# Fitting a nanobody to a surface loop of BH0679

A phenylalanine sits where a strand turns into a loop on BH0679, a protein from *Halalkalibacterium halodurans*. That loop and the strands beside it form the site for the 121-residue nanobody (VHH) studied here.

Target sequence: MGVTYQVEMNAAIETVFRYVSEEDLMREWQCGFMENIYFHKLEGMKRKGATFVQRIHNGRKVEEYAGEIIAFHRPSFYGVRLESDYLTMEIFYRLIETEAGGTIVHFECIPTFNNWYTKAIRPFLHQSLRTMGRKQLEALKACLEQQWQGMPLESRV

Starting nanobody: QVQLQESGGGLVQAGGSLRLSCAASGRTDNIQAMGWFRQAPGKEREFVAAILVDSPHTNYADSVKGRFTISRDNAKNTVYLQMNSLKPEDTAVYYCAAMSKDSIDYEYDYWGQGTQVTVSS

Predicted complex (target, then binder):
């Protein structure tokens, strides 16, 4: 029972991959994102299995999620599992390069509800997750397309 | 600026238990995580377990999950590693380490001298 959303972005696939997988770049577009705290040094290209704590500000307080990178295949596939007391989410970004040099981003969020209460309100939770996923991907698109207007890649910070 | 002192190592029979302690002193307000690494003869140092200072979150290497438990005493700036169901392959020098809040790439900046753990078959 996953939530999916797909959007095309006028940005290079390597750049999109960095913006969905690197915390400093995630901070530029992901609403509420504060940081990922990793428990030890990340191993270059072998990031699958790395665990962290993700901190997100929800408008009132900071929430912490136990996180794990469950897919890491540059430049086309990034996935994480985020766990809280109520909900486990697996989030996947699948990237496809277009002939025009842009990127199609396929977002998927697979929730697991950990008690009967969350199961009972499942339709509302799914709609909320779909709305959030759409808003986040449109924010990423806006961020990347605004930054790339006439500006060389190497000059962007 | 942070000193780490390990204790609790020793010789134990397979299936036995040991509890390691690591006391931190100095500028401990700059530490975000503390943990344990180990190094067996002829092998590279490997991650064992870590705990965040400001939250209850922990992390374990797969090889020790379910057998080792990391905990901390905030009042004493001390972390513990409870090691149960010990196996001969757990034999190594165990190092306490601390990660500063300023760490880049999540490297551990401060290290103890190490304590020997030997598990006999």
């Amino acid at each position: 029972m996953g939530v999916t959303y797909q959007v095309e972005m006028n940005a290079a696939i390597e750049t999109v991959f960095r913006y969905v997988s690197e915390e400093d770049l995630m901070r530029e577009w992901q609403c509420g994102f504060m940081e990922n705290i990793y428990f030890h040094k990340l191993e270059g290209m072998k990031r699958k299995g790395a665990t962290f704590v993700q901190r997100i500000h929800n408008g009132r307080k900071v929430e912490e999620y136990a996180g794990e990178i469950i897919a890491f295949h540059r430049p086309s596939f990034y996935g994480v599992r985020l766990e809280s007391d109520y909900l486990t989410m697996e989030i996947f970004y699948r990237l496809i390069e277009t002939e025009a040099g842009g990127t199609i981003v396929h977002f998927e969020c697979i929730p697991t509800f950990n008690n009967w209460y969350t199961k009972a309100i499942r339709p509302f939770l799914h709609q909320s997750l779909r709305t959030m996923g759409r808003k986040q991907l449109e924010a990423l698109k806006a961020c990347l397309e605004q930054q790339w207007q006439g500006m060389p890649l190497e000059s962007r910070v | 600026q942070v000193q780490l002192q390990e204790s609790g190592g020793g010789l134990v029979q397979a299936g036995g238990s040991l509890r390691l302690s690591c006391a931190a002193s100095g500028r401990t307000d700059n530490i975000q995580a503390m943990g344990w690494f180990r190094q067996a003869p002829g092998k590279e140092r490997e991650f064992v377990a870590a705990i965040l200072v400001d939250s209850p979150h922990t992390n374990y290497a797969d090889s020790v999950k379910g057998r080792f438990t990391i905990s901390r005493d905030n009042a004493k700036n001390t972390v513990y590693l409870q090691m149960n169901s010990l196996k001969p392959e757990d034999t190594a020098v165990y190092y306490c380490a601390a990660m500063s809040k300023d760490s880049i790439d999540y490297e551990y900046d401060y290290w103890g001298q190490g304590t020997q753990v030997t598990v006999s078959s």

The phenylalanine is target Phe39, and the loop continues through His40, Lys41, Leu42, Glu43 and Gly44. The nanobody's CDR2 lies over Phe39 and the nearby strand residues Ile37, Thr51, Val53 and Glu64, while CDR3 follows the target from Asn36 to Lys41. Residues are numbered sequentially along each chain, with no antibody numbering scheme.

All structures and effects here are computed rather than measured, and come from comparing predicted interfaces. Each mutant is made from the current lead, the best design so far, and judged against it.

## CDR2 beside Thr51 and CDR3 beside Lys41

The first mutant carries p.Asn59His in CDR2, where the asparagine rests against target Phe39 and hydrogen-bonds to Thr51. The mutation is expected to make little difference, so the starting design remains the current lead. Histidine keeps both interactions and adds packing against Thr51, apparently to no real advantage.

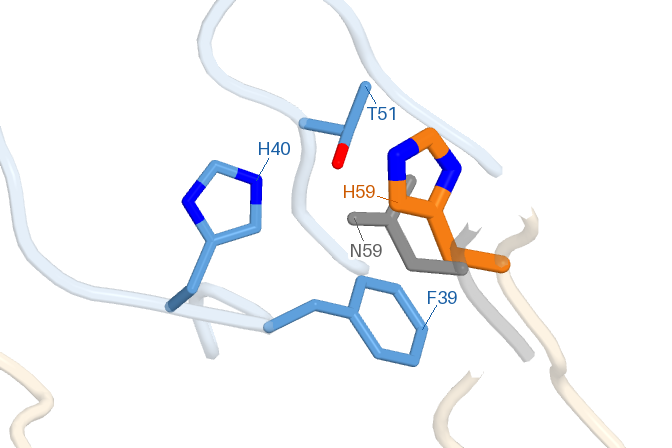
Close-up of p.Asn59His, with the old side chain in gray, the new one in orange, and target Phe39, His40 and Thr51 in blue. The close-ups each come from a single predicted structure, whose polar contacts are dashed; the text goes by what most predictions agree on, which may be fewer bonds.

In CDR3, p.Tyr106Leu replaces a tyrosine that lies against target Ile37, Tyr38 and His40, hydrogen-bonds to Glu23 and the Asn36 backbone, and pairs its main chain with that of Lys41. This is expected to hurt badly. The mutant cannot be placed reliably on the target, plausibly because leucine lacks the ring's reach and the hydroxyl at its tip.

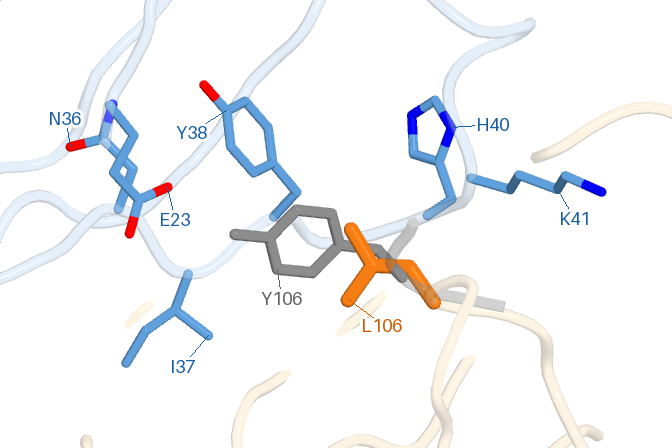
The p.Tyr106Leu site, with target Glu23, Asn36, Ile37, Tyr38, His40 and Lys41.

With p.Asn59Glu, an acid takes the asparagine's place beside target Phe39 and Thr51. The expected effect is neutral, and the mutation is not kept. Glutamate touches both residues and retains the Thr51 hydrogen bond, while binder His57 shifts its packing from target Glu64 to Ala66. A negative charge on this longer side chain seems to offer no net gain.

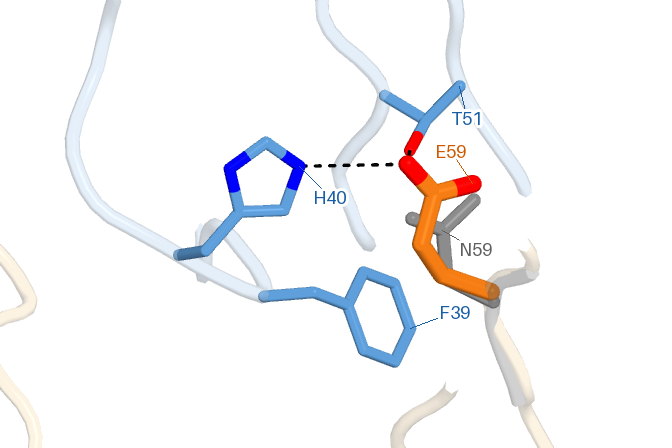
Target Phe39, His40 and Thr51 around p.Asn59Glu.

Binder Glu107, in CDR3, lies along target Lys41 and forms a salt bridge with it. Making it aromatic through p.Glu107Tyr is expected to hurt. No dependable arrangement of the complex emerges, so this mutant alone cannot tell us whether the lost charge or the added bulk is responsible.

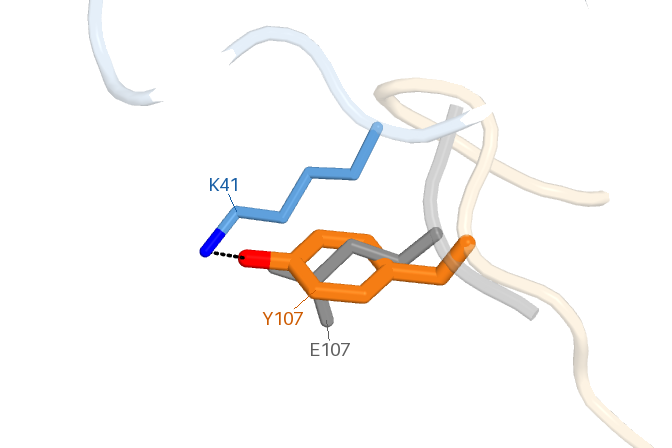
The p.Glu107Tyr mutation beside target Lys41.

The mutation p.Tyr106Ile puts a β-branched side chain in place of the tyrosine that spans target Asn36 to Lys41 and reaches Glu23. It is expected to hurt severely, and the prediction leaves the binding mode unresolved. Taken with leucine, this suggests that hydrophobicity alone cannot replace a flat ring with a polar tip, although neither mutant separates the ring's role from the hydroxyl's.

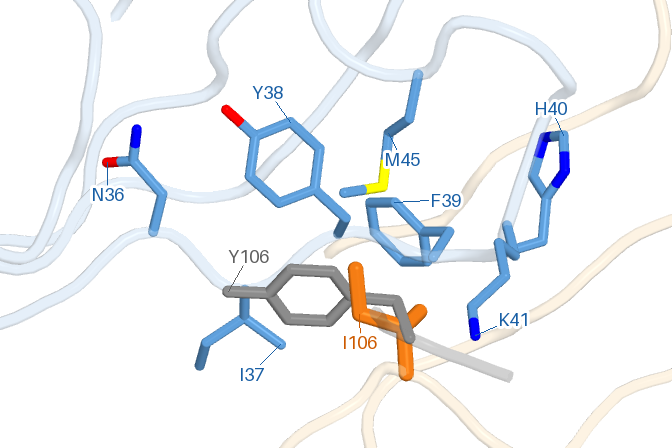
View of p.Tyr106Ile with target Asn36 through Lys41 and Met45.

Back in CDR2, p.Asn59Asp turns the amide that meets target Phe39 and Thr51 into a carboxylate of nearly the same shape. This mutation is expected to help, and the mutant becomes the current lead. Aspartate packs against both residues and hydrogen-bonds to Thr51. Histidine and glutamate do the same, so these contacts do not explain the gain. One possibility is that a negative charge is useful only when a short side chain holds it in place.

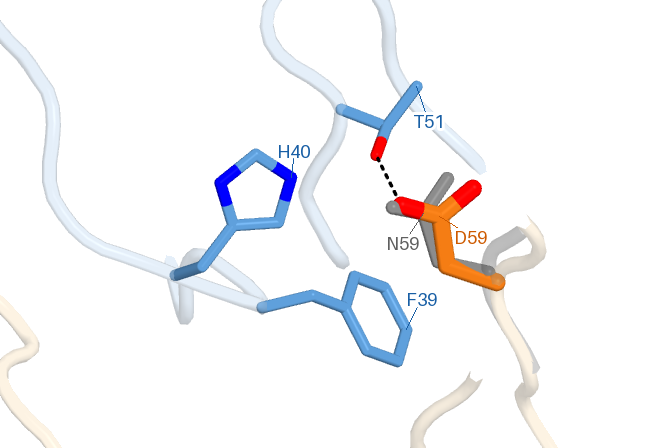
The p.Asn59Asp site, with target Phe39, His40 and Thr51.

From that lead, p.Asp59Tyr exchanges the aspartate next to target Phe39 and Thr51 for an aromatic ring. The swap is expected to hurt greatly, and Asp59 stays. The nanobody no longer settles into a credible position. Since the smaller histidine ring is tolerated, tyrosine may be too large and rigid for this space.

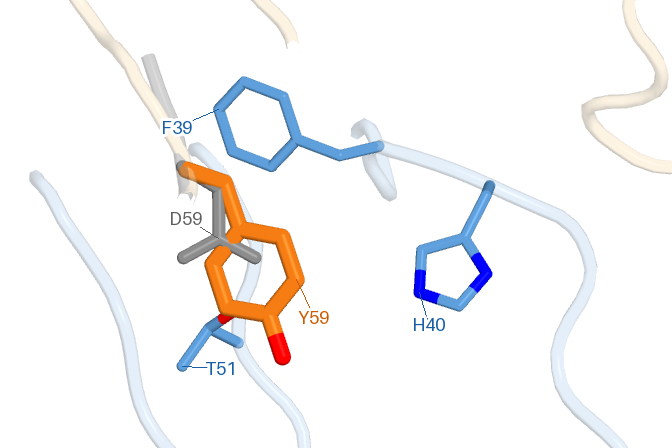
Close-up of p.Asp59Tyr near target Phe39, His40 and Thr51.

## CDR1 and CDR2 around Phe39

In CDR1, p.Ala33Leu enlarges a residue that makes no consistent contact with the target. The mutation is expected to help, and it joins Asp59 in the current lead. Leucine reaches target Phe39, probably covering a part of the nonpolar ring that alanine's methyl group leaves open. A position can therefore matter even when its original residue touches nothing.

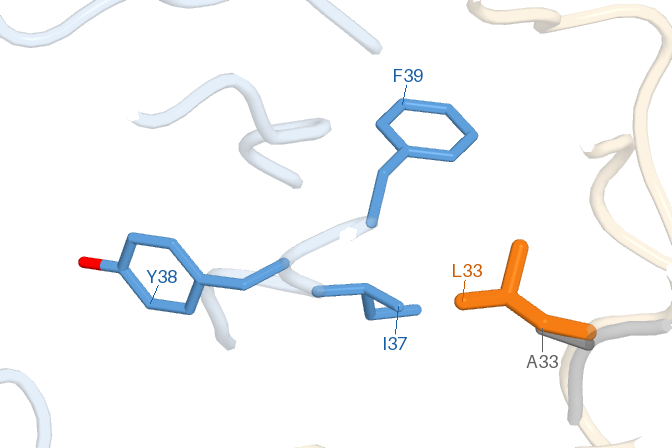
Target Ile37, Tyr38 and Phe39 beside p.Ala33Leu.

Binder Thr58 only grazes target Phe39, and p.Thr58Ser removes its methyl group. No appreciable change is expected, so threonine is retained. Serine is just as peripheral. Two contacts of the current lead drop out without evident cost: binder Leu52 against Phe39, and a hydrogen bond that Asp59 makes to target His40 in the lead's model.

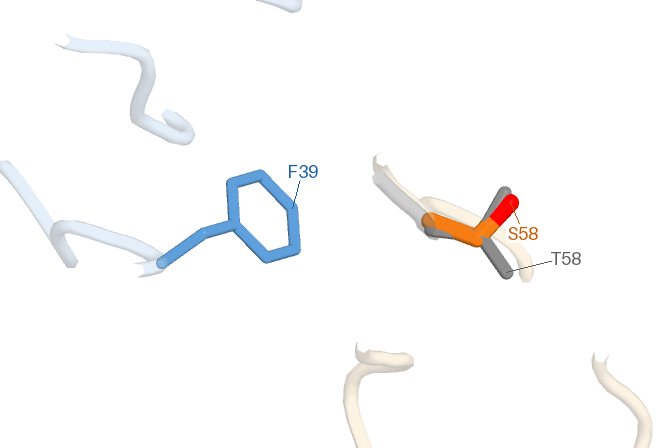
The p.Thr58Ser mutation, shown with target Phe39.

The CDR2 mutation p.Leu52Gly removes a side chain that sits among target Ile37, Phe39 and Val53. It is expected to hurt a great deal. Glycine makes no lasting contact, and although binder Tyr108 gains packing against Phe39 and His40, polar links disappear elsewhere: binder Asp54 to target Arg55, Asp59 to His40, and Tyr106 to Glu23. The likely explanation is that baring the hydrophobic patch, perhaps with a looser CDR2 backbone, disturbs how the whole nanobody sits.

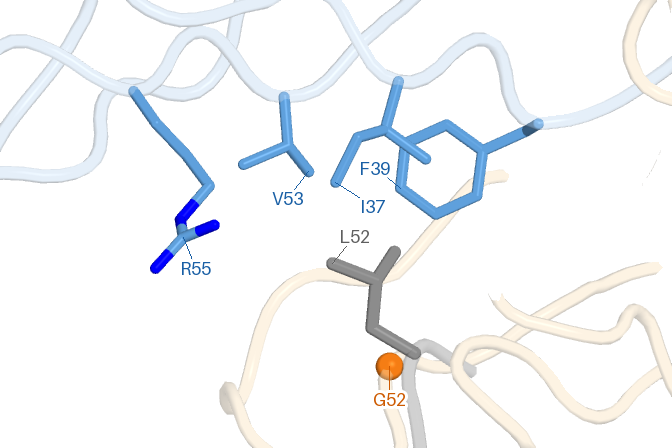
View of p.Leu52Gly with target Ile37, Phe39, Val53 and Arg55.

A charge reversal, p.Asp59Arg, alters the residue that now contacts target Phe39 and hydrogen-bonds to both His40 and Thr51. This is expected to hurt, leaving the current lead unchanged. Arginine preserves the packing and the Thr51 bond but loses the link to His40. A long, positive side chain is presumably a poorer partner for that histidine than a compact carboxylate.

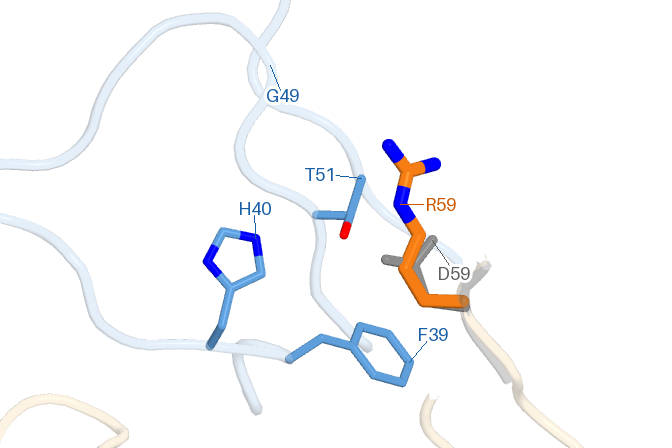
The p.Asp59Arg site, with target Phe39, His40, Gly49 and Thr51.

With p.Leu52Ile, the side chain covering target Ile37, Phe39 and Val53 is replaced by its isomer. The mutation is expected neither to help nor to hurt, and leucine stays. Isoleucine touches the same residues. Set beside glycine, it suggests that this patch needs nonpolar volume and is fairly indifferent to where the chain branches.

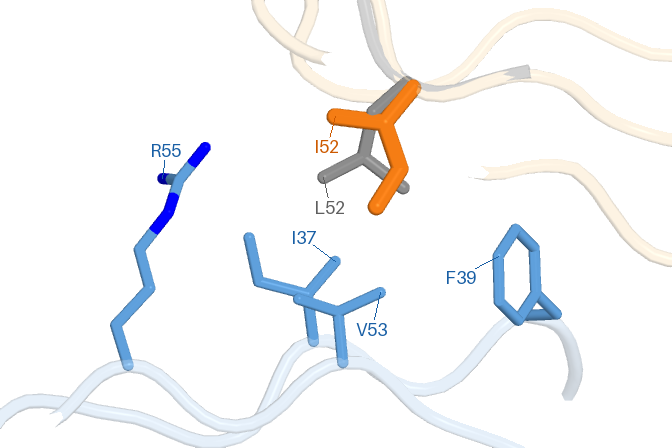
Target Ile37, Phe39, Val53 and Arg55 around p.Leu52Ile.

## Along the target loop from Phe39 to Gly44

In CDR3, p.Tyr108His shortens an aromatic residue that hydrogen-bonds to the backbone of target Phe39. The substitution is expected to hurt and is set aside. Histidine merely brushes Phe39, and the bond is gone. Although its ring can form hydrogen bonds, it probably cannot span the distance that tyrosine's hydroxyl does.

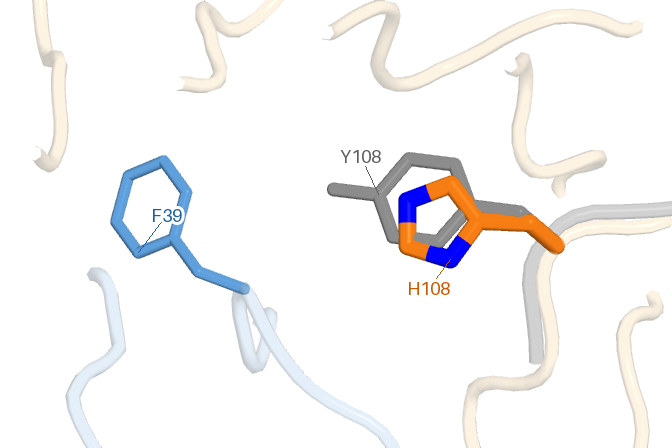
Close-up of p.Tyr108His with target Phe39.

Next door, p.Glu107Ala trims the glutamate that packs and forms a salt bridge with target Lys41. This is expected to help, and the current lead takes on Ala107 alongside Leu33 and Asp59. Alanine still touches Lys41. Binder Asp105 now lies against target Leu42 and Glu43 and hydrogen-bonds to the Glu43 backbone, while Tyr106 gives up its bond to Glu23. A small residue may let CDR3 settle closer to the loop, outweighing the salt bridge. That would also make bulk the likelier problem with tyrosine here.

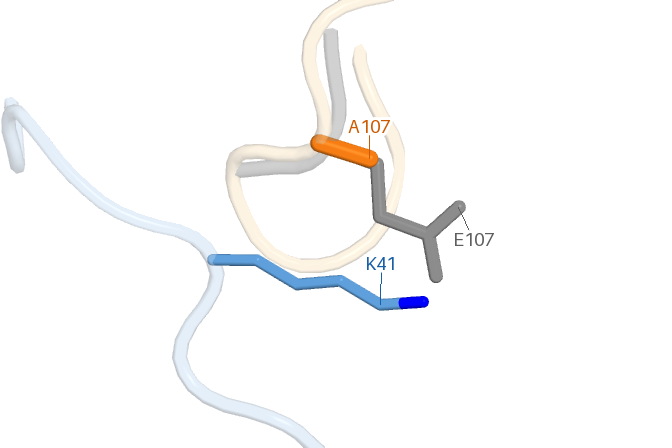
The p.Glu107Ala mutation beside target Lys41.

Binder Ala50, at the base of CDR2, has only glancing contact with target Phe39 in the current lead. Lengthening it through p.Ala50Lys is expected to hurt sharply, so alanine remains. There is no trustworthy complex to inspect, but a long, charged side chain could crowd Phe39 and would be costly to bury beside a nonpolar ring.

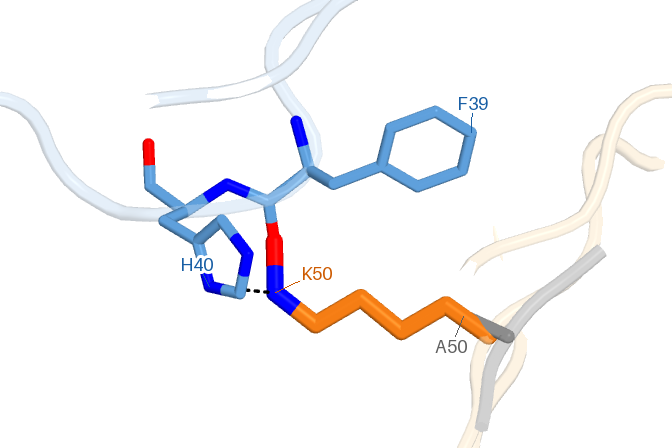
View of p.Ala50Lys with target Phe39 and His40.

The mutation p.Ala107Pro places a ring in the CDR3 backbone where alanine rests against target Lys41. It is expected to hurt and is not adopted. Proline hardly reaches Lys41, and binder Asp105 loses its main-chain hydrogen bond with Leu42. In CDR2, Leu52 gains contact with target Ile37, but His57 parts from Ala66 and Asp59 loses its bond to His40. Proline's restricted backbone may keep CDR3 from following the target loop.

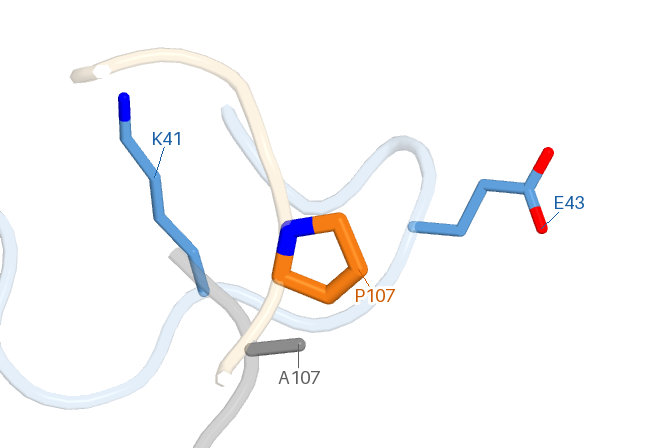
The p.Ala107Pro site, with target Lys41 and Glu43.

## The interface as a whole

The best design combines p.Ala33Leu, p.Asn59Asp and p.Glu107Ala. Together they are expected to help greatly relative to the starting nanobody, and the interface is predicted with confidence.

Final nanobody: QVQLQESGGGLVQAGGSLRLSCAASGRTDNIQLMGWFRQAPGKEREFVAAILVDSPHTDYADSVKGRFTISRDNAKNTVYLQMNSLKPEDTAVYYCAAMSKDSIDYAYDYWGQGTQVTVSS

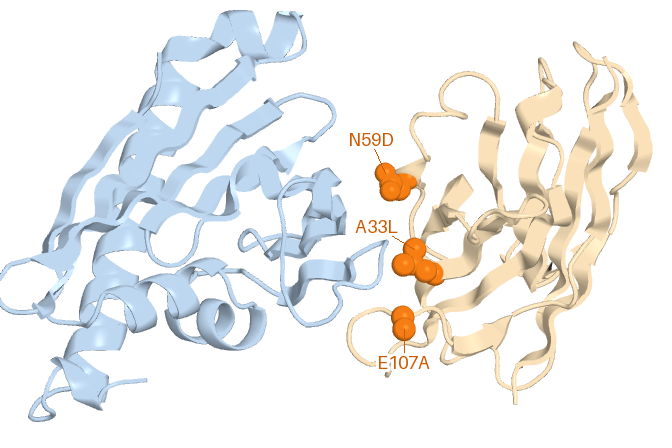
The final complex, with the target in pale blue, the nanobody in pale orange, and side chains that differ from the start as orange spheres.

The predictions favor a nonpolar cover for target Phe39 and its neighbours Ile37 and Val53, supplied by leucine at binder position 33 and leucine or isoleucine at 52. At the edge of that patch they prefer a short acid at 59, which hydrogen-bonds to target His40 and Thr51. The final model also places binder Phe47 against His40, Asp54 against Arg55, and Ser55 and His57 against Glu64, though no mutant tests these positions.

Along the target loop, the predictions favor a CDR3 that engages the backbone. Binder Tyr106 bonds to the main chain of Asn36 and Lys41, Tyr108 to that of Phe39, and Asp105 to that of Leu42 through Gly44. Both tyrosines are worth keeping, with a small alanine between them, even at the price of a salt bridge.

The changes to avoid, on these predictions, are leucine or isoleucine at 106, glycine at 52, lysine at 50 and tyrosine at 59. Arginine at 59, histidine at 108, and tyrosine or proline at 107 are also expected to hurt, though less severely.